The target is the ribosomal protein S18-alanine N-acetyltransferase of a cyanobacterium, an enzyme that acetylates the N-terminal alanine of ribosomal protein S18; the chain studied may be one domain of it.

Target sequence: MADVPALVELDRRSLGGLWSAAGYCREIDSPNSCLRVLNHRSQADRLEPSTATIEAIDRLGLGCYWAILDEAHITVLGIDPRYQRRGLGRWLLIQLLEEACQRGLTRATLEVRPSNPVALHLYQSFGFEVLGHRKRYYPDGEDALILWQNSLKTTTFQENLSHRRTAAAAQLAQQGWQIVGQKDVANRT

The binder is a 64-residue miniprotein with two helices followed by two short strands.

Starting binder sequence: SERELIRRYIKEVIAELEAARDAGRLTPGLERQYELLQEILDGGIDEDEYEYDPKTKRVRRKPQ

This is the structural model for those sequences.
């Protein structure tokens, strides 16, 4: 069972409070949704040593898409600000795209601010292309760029994605992260 | 029937998209899908171009 209050708090920290608790409950329950959460398990420090070790779980990031017809609509991709620019966003995107491929989806789509060149570059590196924009989409009046990746079913895309997964895992391991399961990033060594 | 399954899928997805719109969470991509699904139900786009996949329980466009 997912920890919805923790997801809402992570959303607040990483996305500015995009979705409510009810929103995350719907995503967890929906067969058309993919929700992925990155966790970091750490040992809580204590002033007095003891034989009991308390593990703390930090929520590092979350990603979500809706499968509608043959398309994955990536609606959420956020990393805790304390852990950004370490490859975790790339890792999470890989997880979403692999799941979309496993579902047999043909396209992924998302929106990004033109003023967010890091995210735009990340998506373009996975073959997303800018196909349009929505004027004044964001609350501050910024346009949204609309991006599509149309090649999810191609062998070329899927093989490249597999290579990217291997490289991303190696980069995280080099930083001391240990990946345990598809949904979690394990403790640092 | 397949037609009934297609229409049920579309109506259920539309309901989810309307909930997202009411919560201020309807993205441009989701809005485009909302409009497309409405056109299928309203007969502006031919339902016979779509099929229901019982394995995935999703509707998809038939191969051209």
């Amino acid at each position: 069972m997912a920890d919805v209050p923790a997801l809402v708090e992570l959303d607040r920290r990483s996305l500015g409070g995009l979705w409510s608790a009810a929103g995350y409950c719907r995503e967890i329950d929906s067969p058309n949704s993919c929700l992925r959460v990155l966790n970091h398990r750490s040992q809580a420090d204590r002033l007095e040593p003891s034989t009991a070790t308390i593990e703390a779980i930090d929520r590092l990031g979350l990603g979500c898409y809706w499968a509608i017809l043959d398309e994955a609509h990536i609606t959420v991709l956020g990393i805790d600000p304390r852990y950004q620019r370490r490859g975790l966003g790339r890792w999470l995107l890989i997880q979403l795209l692999e799941e979309a491929c496993q579902r047999g989806l043909t396209r992924a789509t998302l929106e990004v601010r033109p003023s967010n060149p890091v995210a735009l570059h990340l998506y373009q590196s996975f073959g997303f292309e800018v196909l349009g924009h929505r004027k004044r989409y964001y609350p501050d009046g910024e346009d949204a760029l609309i991006l599509w990746q149309n090649s999810l079913k191609t062998t070329t895309f899927q093989e490249n994605l597999s290579h990217r997964r291997t490289a991303a895992a190696a980069q995280l391991a080099q930083q001391g992260w240990q990946i345990v399961g598809q949904k979690d990033v394990a403790n640092r060594t | 029937s397949e037609r009934e399954l297609i229409r049920r899928y579309i109506k259920e997805v539309i309901a989810e998209l309307e909930a997202a719109r009411d919560a201020g969470r309807l993205t441009p991509g989701l809005e485009r899908q909302y409009e497309l699904l409405q056109e299928i139900l309203d007969g502006g786009i031919d339902e016979d171009e779509y099929e229901y996949d019982p394995k995935t329980k999703r509707v998809r466009r038939k191969p051209q």

The site on the target centres on a strand running from W66 through A67, I68, L69 and D70 to E71. Beside it lie H73, T75, E111 and R134 on other strands, and a rim of loop and helix residues that includes W19, S30, N32 and R103. It therefore offers greasy patches interspersed with charges of both signs. In the starting model, binder helix 1 lays V13 and L17 over I68 and W66, helix 2 adds L30 and L37 along with the charged residues E31 and R32, and strand 2 reaches L69 and R103 through R58. Structures and binding effects alike are computed from models, and no experiment has yet tested them. Each design below is compared with the incumbent, the best design so far, and its substitutions are kept only if it is predicted to bind better.

The first design combines L30Q and L37A, both in helix 2. In the incumbent, L30 packs against target W66 and H73, and L37 against L69. The L30Q and L37A variant, modelled in complex with the target, is seemingly a much weaker binder, and the incumbent stays. The model gives no trustworthy placement, so new contacts cannot be read. A likely reason is the loss of greasy surface, since glutamine is polar and alanine small, though the two effects cannot be separated.

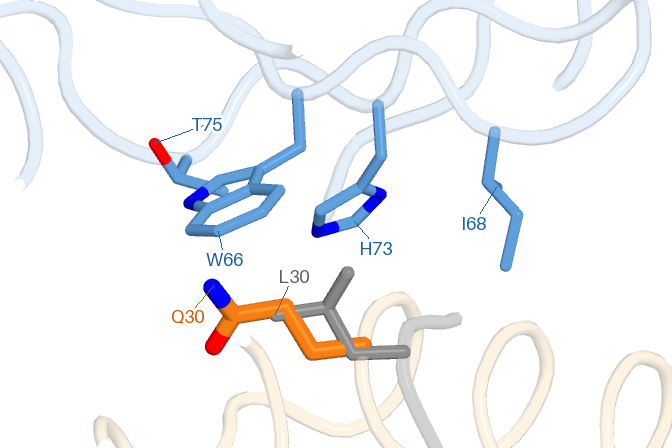
Close-up of L30Q, with the old side chain in gray, the new one in orange and target residues W66, I68, H73 and T75 in blue. In every panel, a dashed line is a polar contact in that particular model; some don't hold up in repeat predictions, and the text doesn't count them.

The next design carries L26A and T27R, in the loop between the helices. L26 only grazes target Y137, and T27 makes similarly light contact with E111 and Y137. Think of L26A with T27R as a large predicted downgrade to binding; the incumbent is unchanged. The binder's position is again too uncertain to describe, and the light contacts of the old residues do not explain so large a drop.

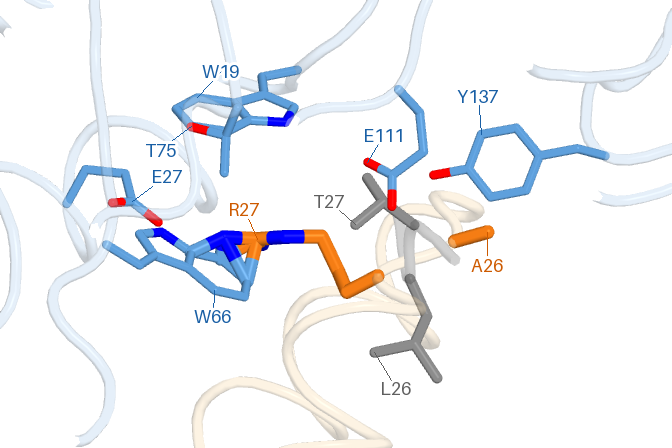
Close-up of T27R and L26A, with target residues W19, E27, W66, T75, E111 and Y137.

E16L and T27M come together in the following design. E16, in helix 1, packs against target W66, while T27 lightly touches E111 and Y137. The pair appears to impair binding to the target severely in the predictions, so neither substitution is kept. Yet L16 still packs on W66, and M27 gains contact with L18, T75 and Y137, plus a hydrogen bond from its own backbone to Y137. Binder P28 loses its contact with I146. That small loss hardly accounts for the result, which the contacts leave unexplained.

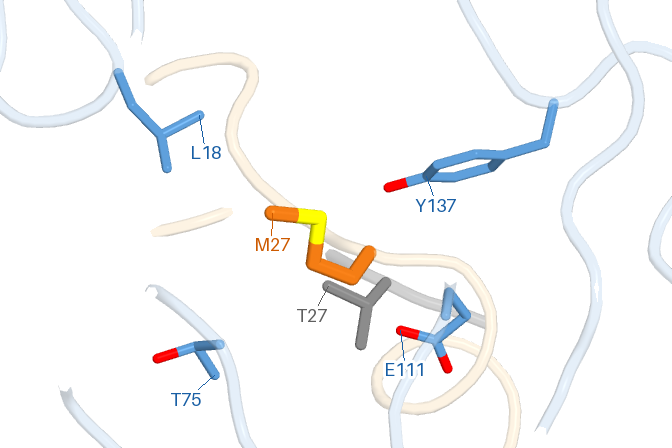
Close-up of T27M, with target residues L18, T75, E111 and Y137.

Helix 1 is changed twice in the design with Y9R and V13R. The Y9 side chain hydrogen-bonds to the backbone of target L69, and V13 packs on I68. Here's the takeaway for Y9R with V13R: predicted binding deteriorates greatly, and the incumbent remains. No reliable pose emerges. Placing a charged arginine where valine met greasy I68 is a plausible cause, but the share of each substitution is unknown.

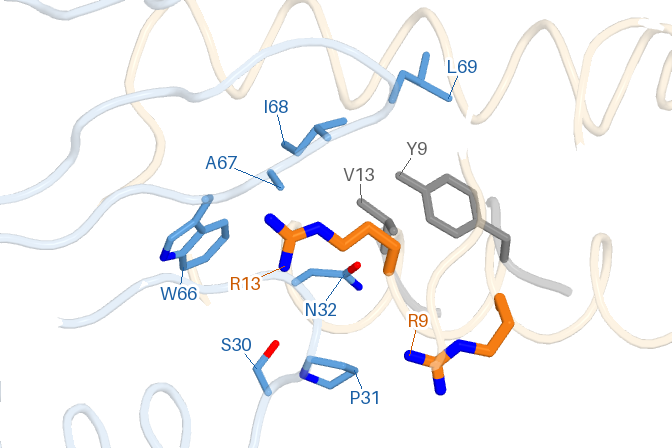
Close-up of V13R and Y9R, with target residues S30, P31, N32, W66, A67, I68 and L69.

R60W is a single substitution in strand 2, where R60 makes only slight contact with target D70. The R60W variant, modelled in complex with the target, is seemingly a weaker binder, and R60 stays. W60 packs against R103, G104 and L105, and binder E16 gains a hydrogen bond to S30, while Q33 loses its hydrogen bond to H73. The bulky ring may fit poorly at this edge, although its added contacts show no clear fault.

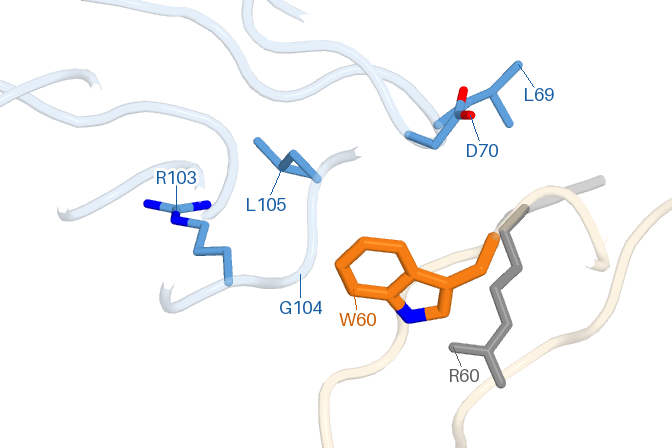
Close-up of R60W, with target residues L69, D70, R103, G104 and L105.

L37Y replaces the helix 2 leucine that packs on target L69. Think of L37Y as a large predicted downgrade to binding; L37 is retained. The modelled complex is too unsure for contacts to be assigned. Tyrosine is larger than leucine and carries a polar group, so it may not suit the space beside L69.

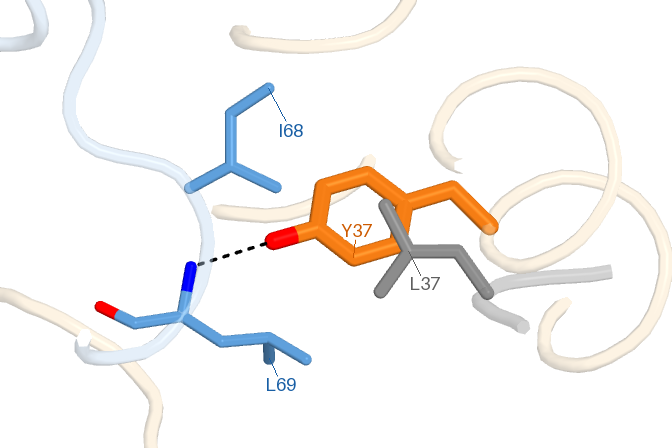
Close-up of L37Y, with target residues I68 and L69.

Y9D and A20G both fall in helix 1. Y9 supplies the side-chain hydrogen bond to the backbone of target L69, and A20 lightly touches W66. Together they appear to impair binding to the target badly, as modelled, and the incumbent holds its place. No dependable interface forms. Aspartate is much shorter than tyrosine and may fail to reach L69, but A20G could also contribute.

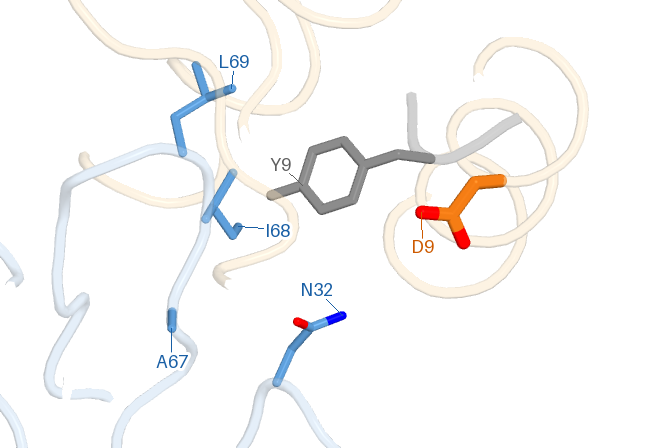
Close-up of Y9D, laid onto the earlier design's pose, with target residues N32, A67, I68 and L69.

V13E changes one residue, the helix 1 valine that packs on target I68. Here's the takeaway for V13E: predicted binding deteriorates greatly, and V13 is kept. The model cannot settle where the binder sits. With no other substitution present, the drop belongs to this one, probably because a negative charge is a poor partner for greasy I68.

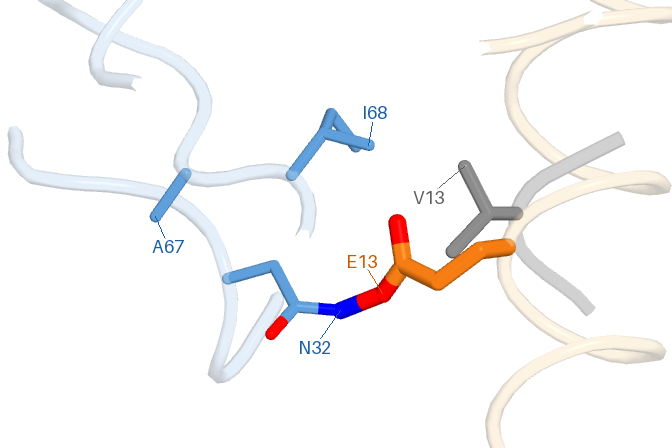
Close-up of V13E, with target residues N32, A67 and I68.

E31I removes a charge from helix 2, where E31 forms a salt bridge with target R134. The E31I variant, modelled in complex with the target, is seemingly a weaker binder, so E31 stays. I31 has no steady contact with the target. Binder E16 gains hydrogen bonds to S30 and N32, and A20 packs on W66, but Q33 loses its hydrogen bond to H73. The likely reason is that isoleucine cannot pair with the positive charge of R134.

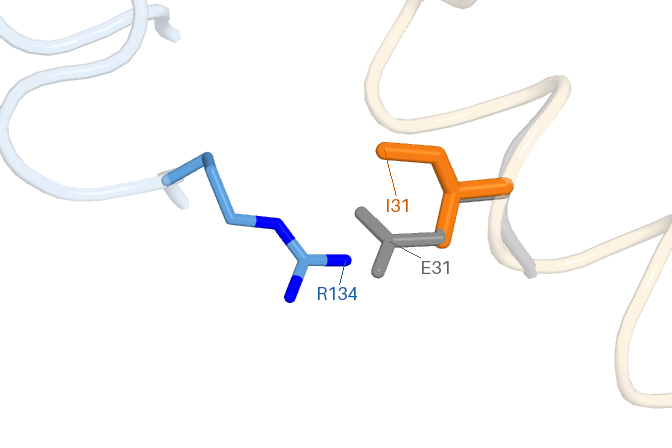
Close-up of E31I, with target residue R134.

L17A and E31K are tried together. L17, in helix 1, packs on target W66 and I68, and E31 pairs with R134. Think of L17A with E31K as a large predicted downgrade to binding; both original residues remain. No credible arrangement is found. Lysine would set one positive charge against another at R134, and alanine would cover less of W66 and I68; either or both may be responsible.

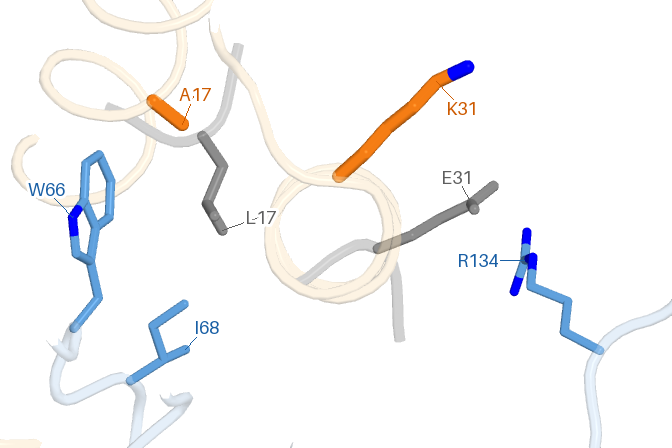
Close-up of L17A and E31K, with target residues W66, I68 and R134.

L36E and R60T pair a helix 2 substitution with one in strand 2. L36 barely meets target L69, and R60 barely meets D70. Together they appear to improve binding to the target in the predictions, and this design becomes the incumbent, carrying both forward. E36 lies near the like charge of E71, and T60 touches L69 and D70 lightly. Elsewhere, E16 hydrogen-bonds to S30, A20 packs on W66 and R25 forms a salt bridge with E27, while R58 loses its hydrogen bond to the backbone of R103. The gains away from the substituted positions may explain the improvement, but neither substitution can claim it alone.

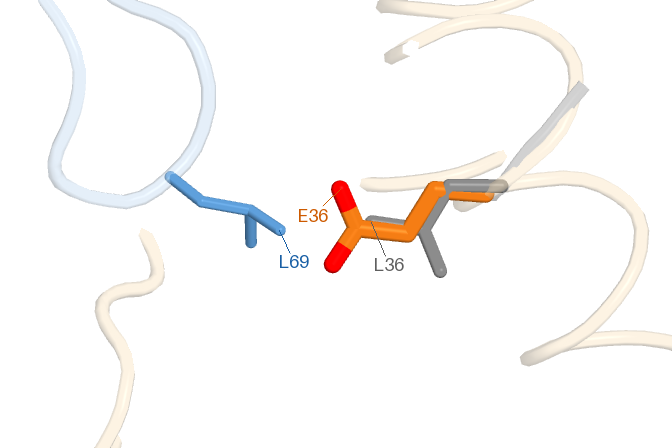
Close-up of L36E, with target residue L69.

Q33L acts on helix 2 of the new incumbent, where Q33 packs on target I68 and H73 and hydrogen-bonds to H73. Here's the takeaway for Q33L: predicted binding improves, and L33 joins E36 and T60 in the incumbent. L33 packs on I68 and E71. Binder T27 now hydrogen-bonds to H73, R58 regains its bond to the backbone of R103, and E36 no longer sits close to E71; A20 loses its packing on W66, and R61 comes near the like charge of R107. Leucine probably suits greasy I68 better than polar glutamine does.

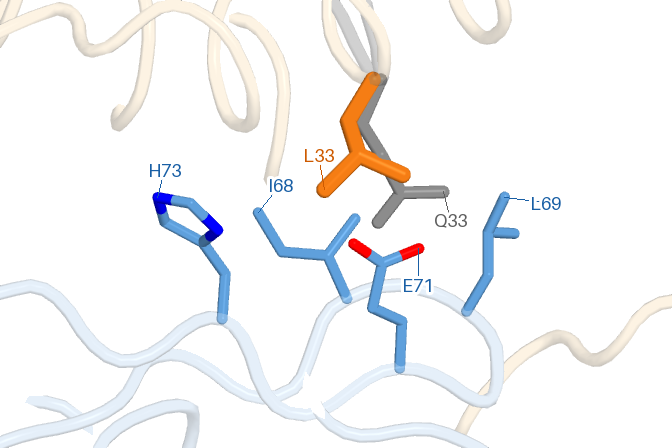
Close-up of Q33L, with target residues I68, L69, E71 and H73.

L26M and L33F are made on this updated incumbent. L26 grazes target Y137, and L33 packs on I68 and E71. The L26M and L33F variant, modelled in complex with the target, is seemingly a much weaker binder, and L33 stays. F33 keeps both contacts, and M26 adds a backbone hydrogen bond to Y137. A20 packs on W66, but L17 loses I68 and R32 loses W148. The larger phenylalanine may crowd its neighbours, though L26M could share the blame.

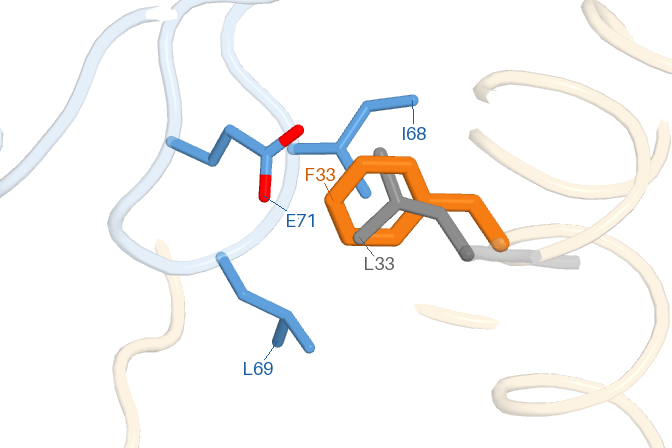
Close-up of L33F, with target residues I68, L69 and E71.

L30V and L37I exchange two helix 2 leucines for other greasy residues. L30 packs on target W66 and H73, and L37 on L69. Think of L30V with L37I as a large predicted downgrade to binding; the leucines remain. V30 touches W66, I68 and H73, and I37 still packs on L69. Helix 1, however, loses the Y9 hydrogen bond to L69, V13's packing on I68 and E16's on W66. The changed side-chain shapes may unsettle that helix, but the pair cannot be untangled.

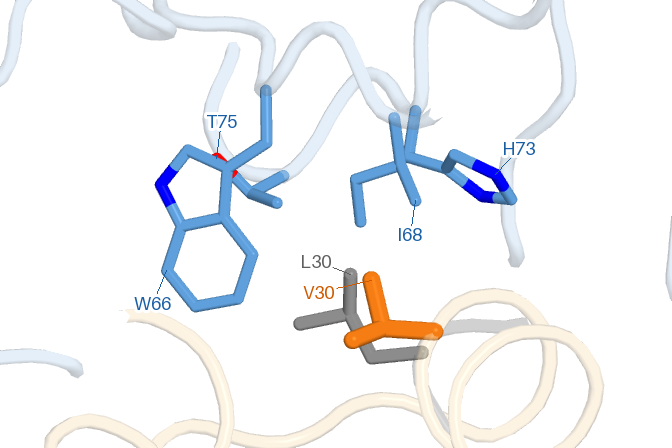
Close-up of L30V, with target residues W66, I68, H73 and T75.

E16P and L17Y are neighbouring substitutions in helix 1. E16 hydrogen-bonds to target S30 and N32 and packs on W66, while L17 packs on W66 and I68. Together they appear to impair binding to the target severely, as modelled, and the incumbent stands. P16 packs on R26 and W66, Y17 only brushes W66, and R58 loses its hydrogen bond to the backbone of L69. Proline tends to disrupt helices, which may contribute, but L17Y is not tested apart.

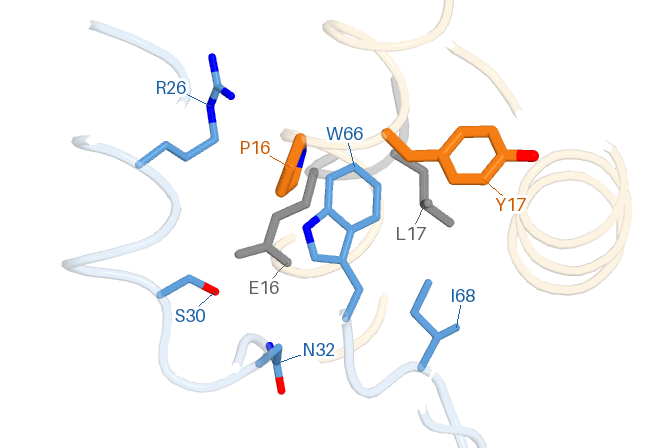
Close-up of E16P and L17Y, with target residues R26, S30, N32, W66 and I68.

The best design overall is therefore the one with L36E, R60T and Q33L, predicted to bind better than the starting binder.

Final binder sequence: SERELIRRYIKEVIAELEAARDAGRLTPGLERLYEELQEILDGGIDEDEYEYDPKTKRVTRKPQ

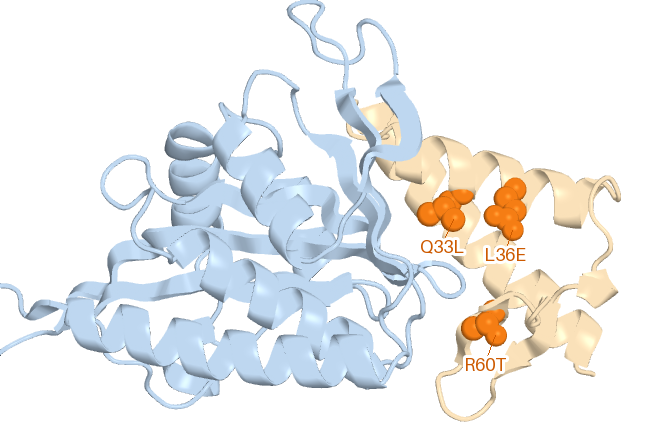
The whole final complex, with the target in pale blue, the binder in pale orange and the side chains that differ from the start as orange spheres.

The predictions favor a binder that covers the W66, I68 and L69 strip with well-fitted greasy side chains. V13 should stay greasy, since a charge there is strongly disfavored. Leucine is favored at position 33 over glutamine, and at 37 over tyrosine; phenylalanine at 33 looks risky, although it was tried only alongside L26M. Leucines at 17 and 30 also appear worth keeping, on evidence from paired substitutions alone. Position 31 calls for a negative charge to meet R134, and Y9 is best left to hydrogen-bond with the backbone of L69, again with the doubt that paired changes bring. E16 can serve both W66 and the polar pair S30 and N32, and proline is best avoided there. At the edges, glutamate at 36 and threonine at 60 are favored as a pair, while tryptophan at 60 is not. Above all, new contacts at one position do not guarantee better predicted binding: the rest of the interface has to hold as well.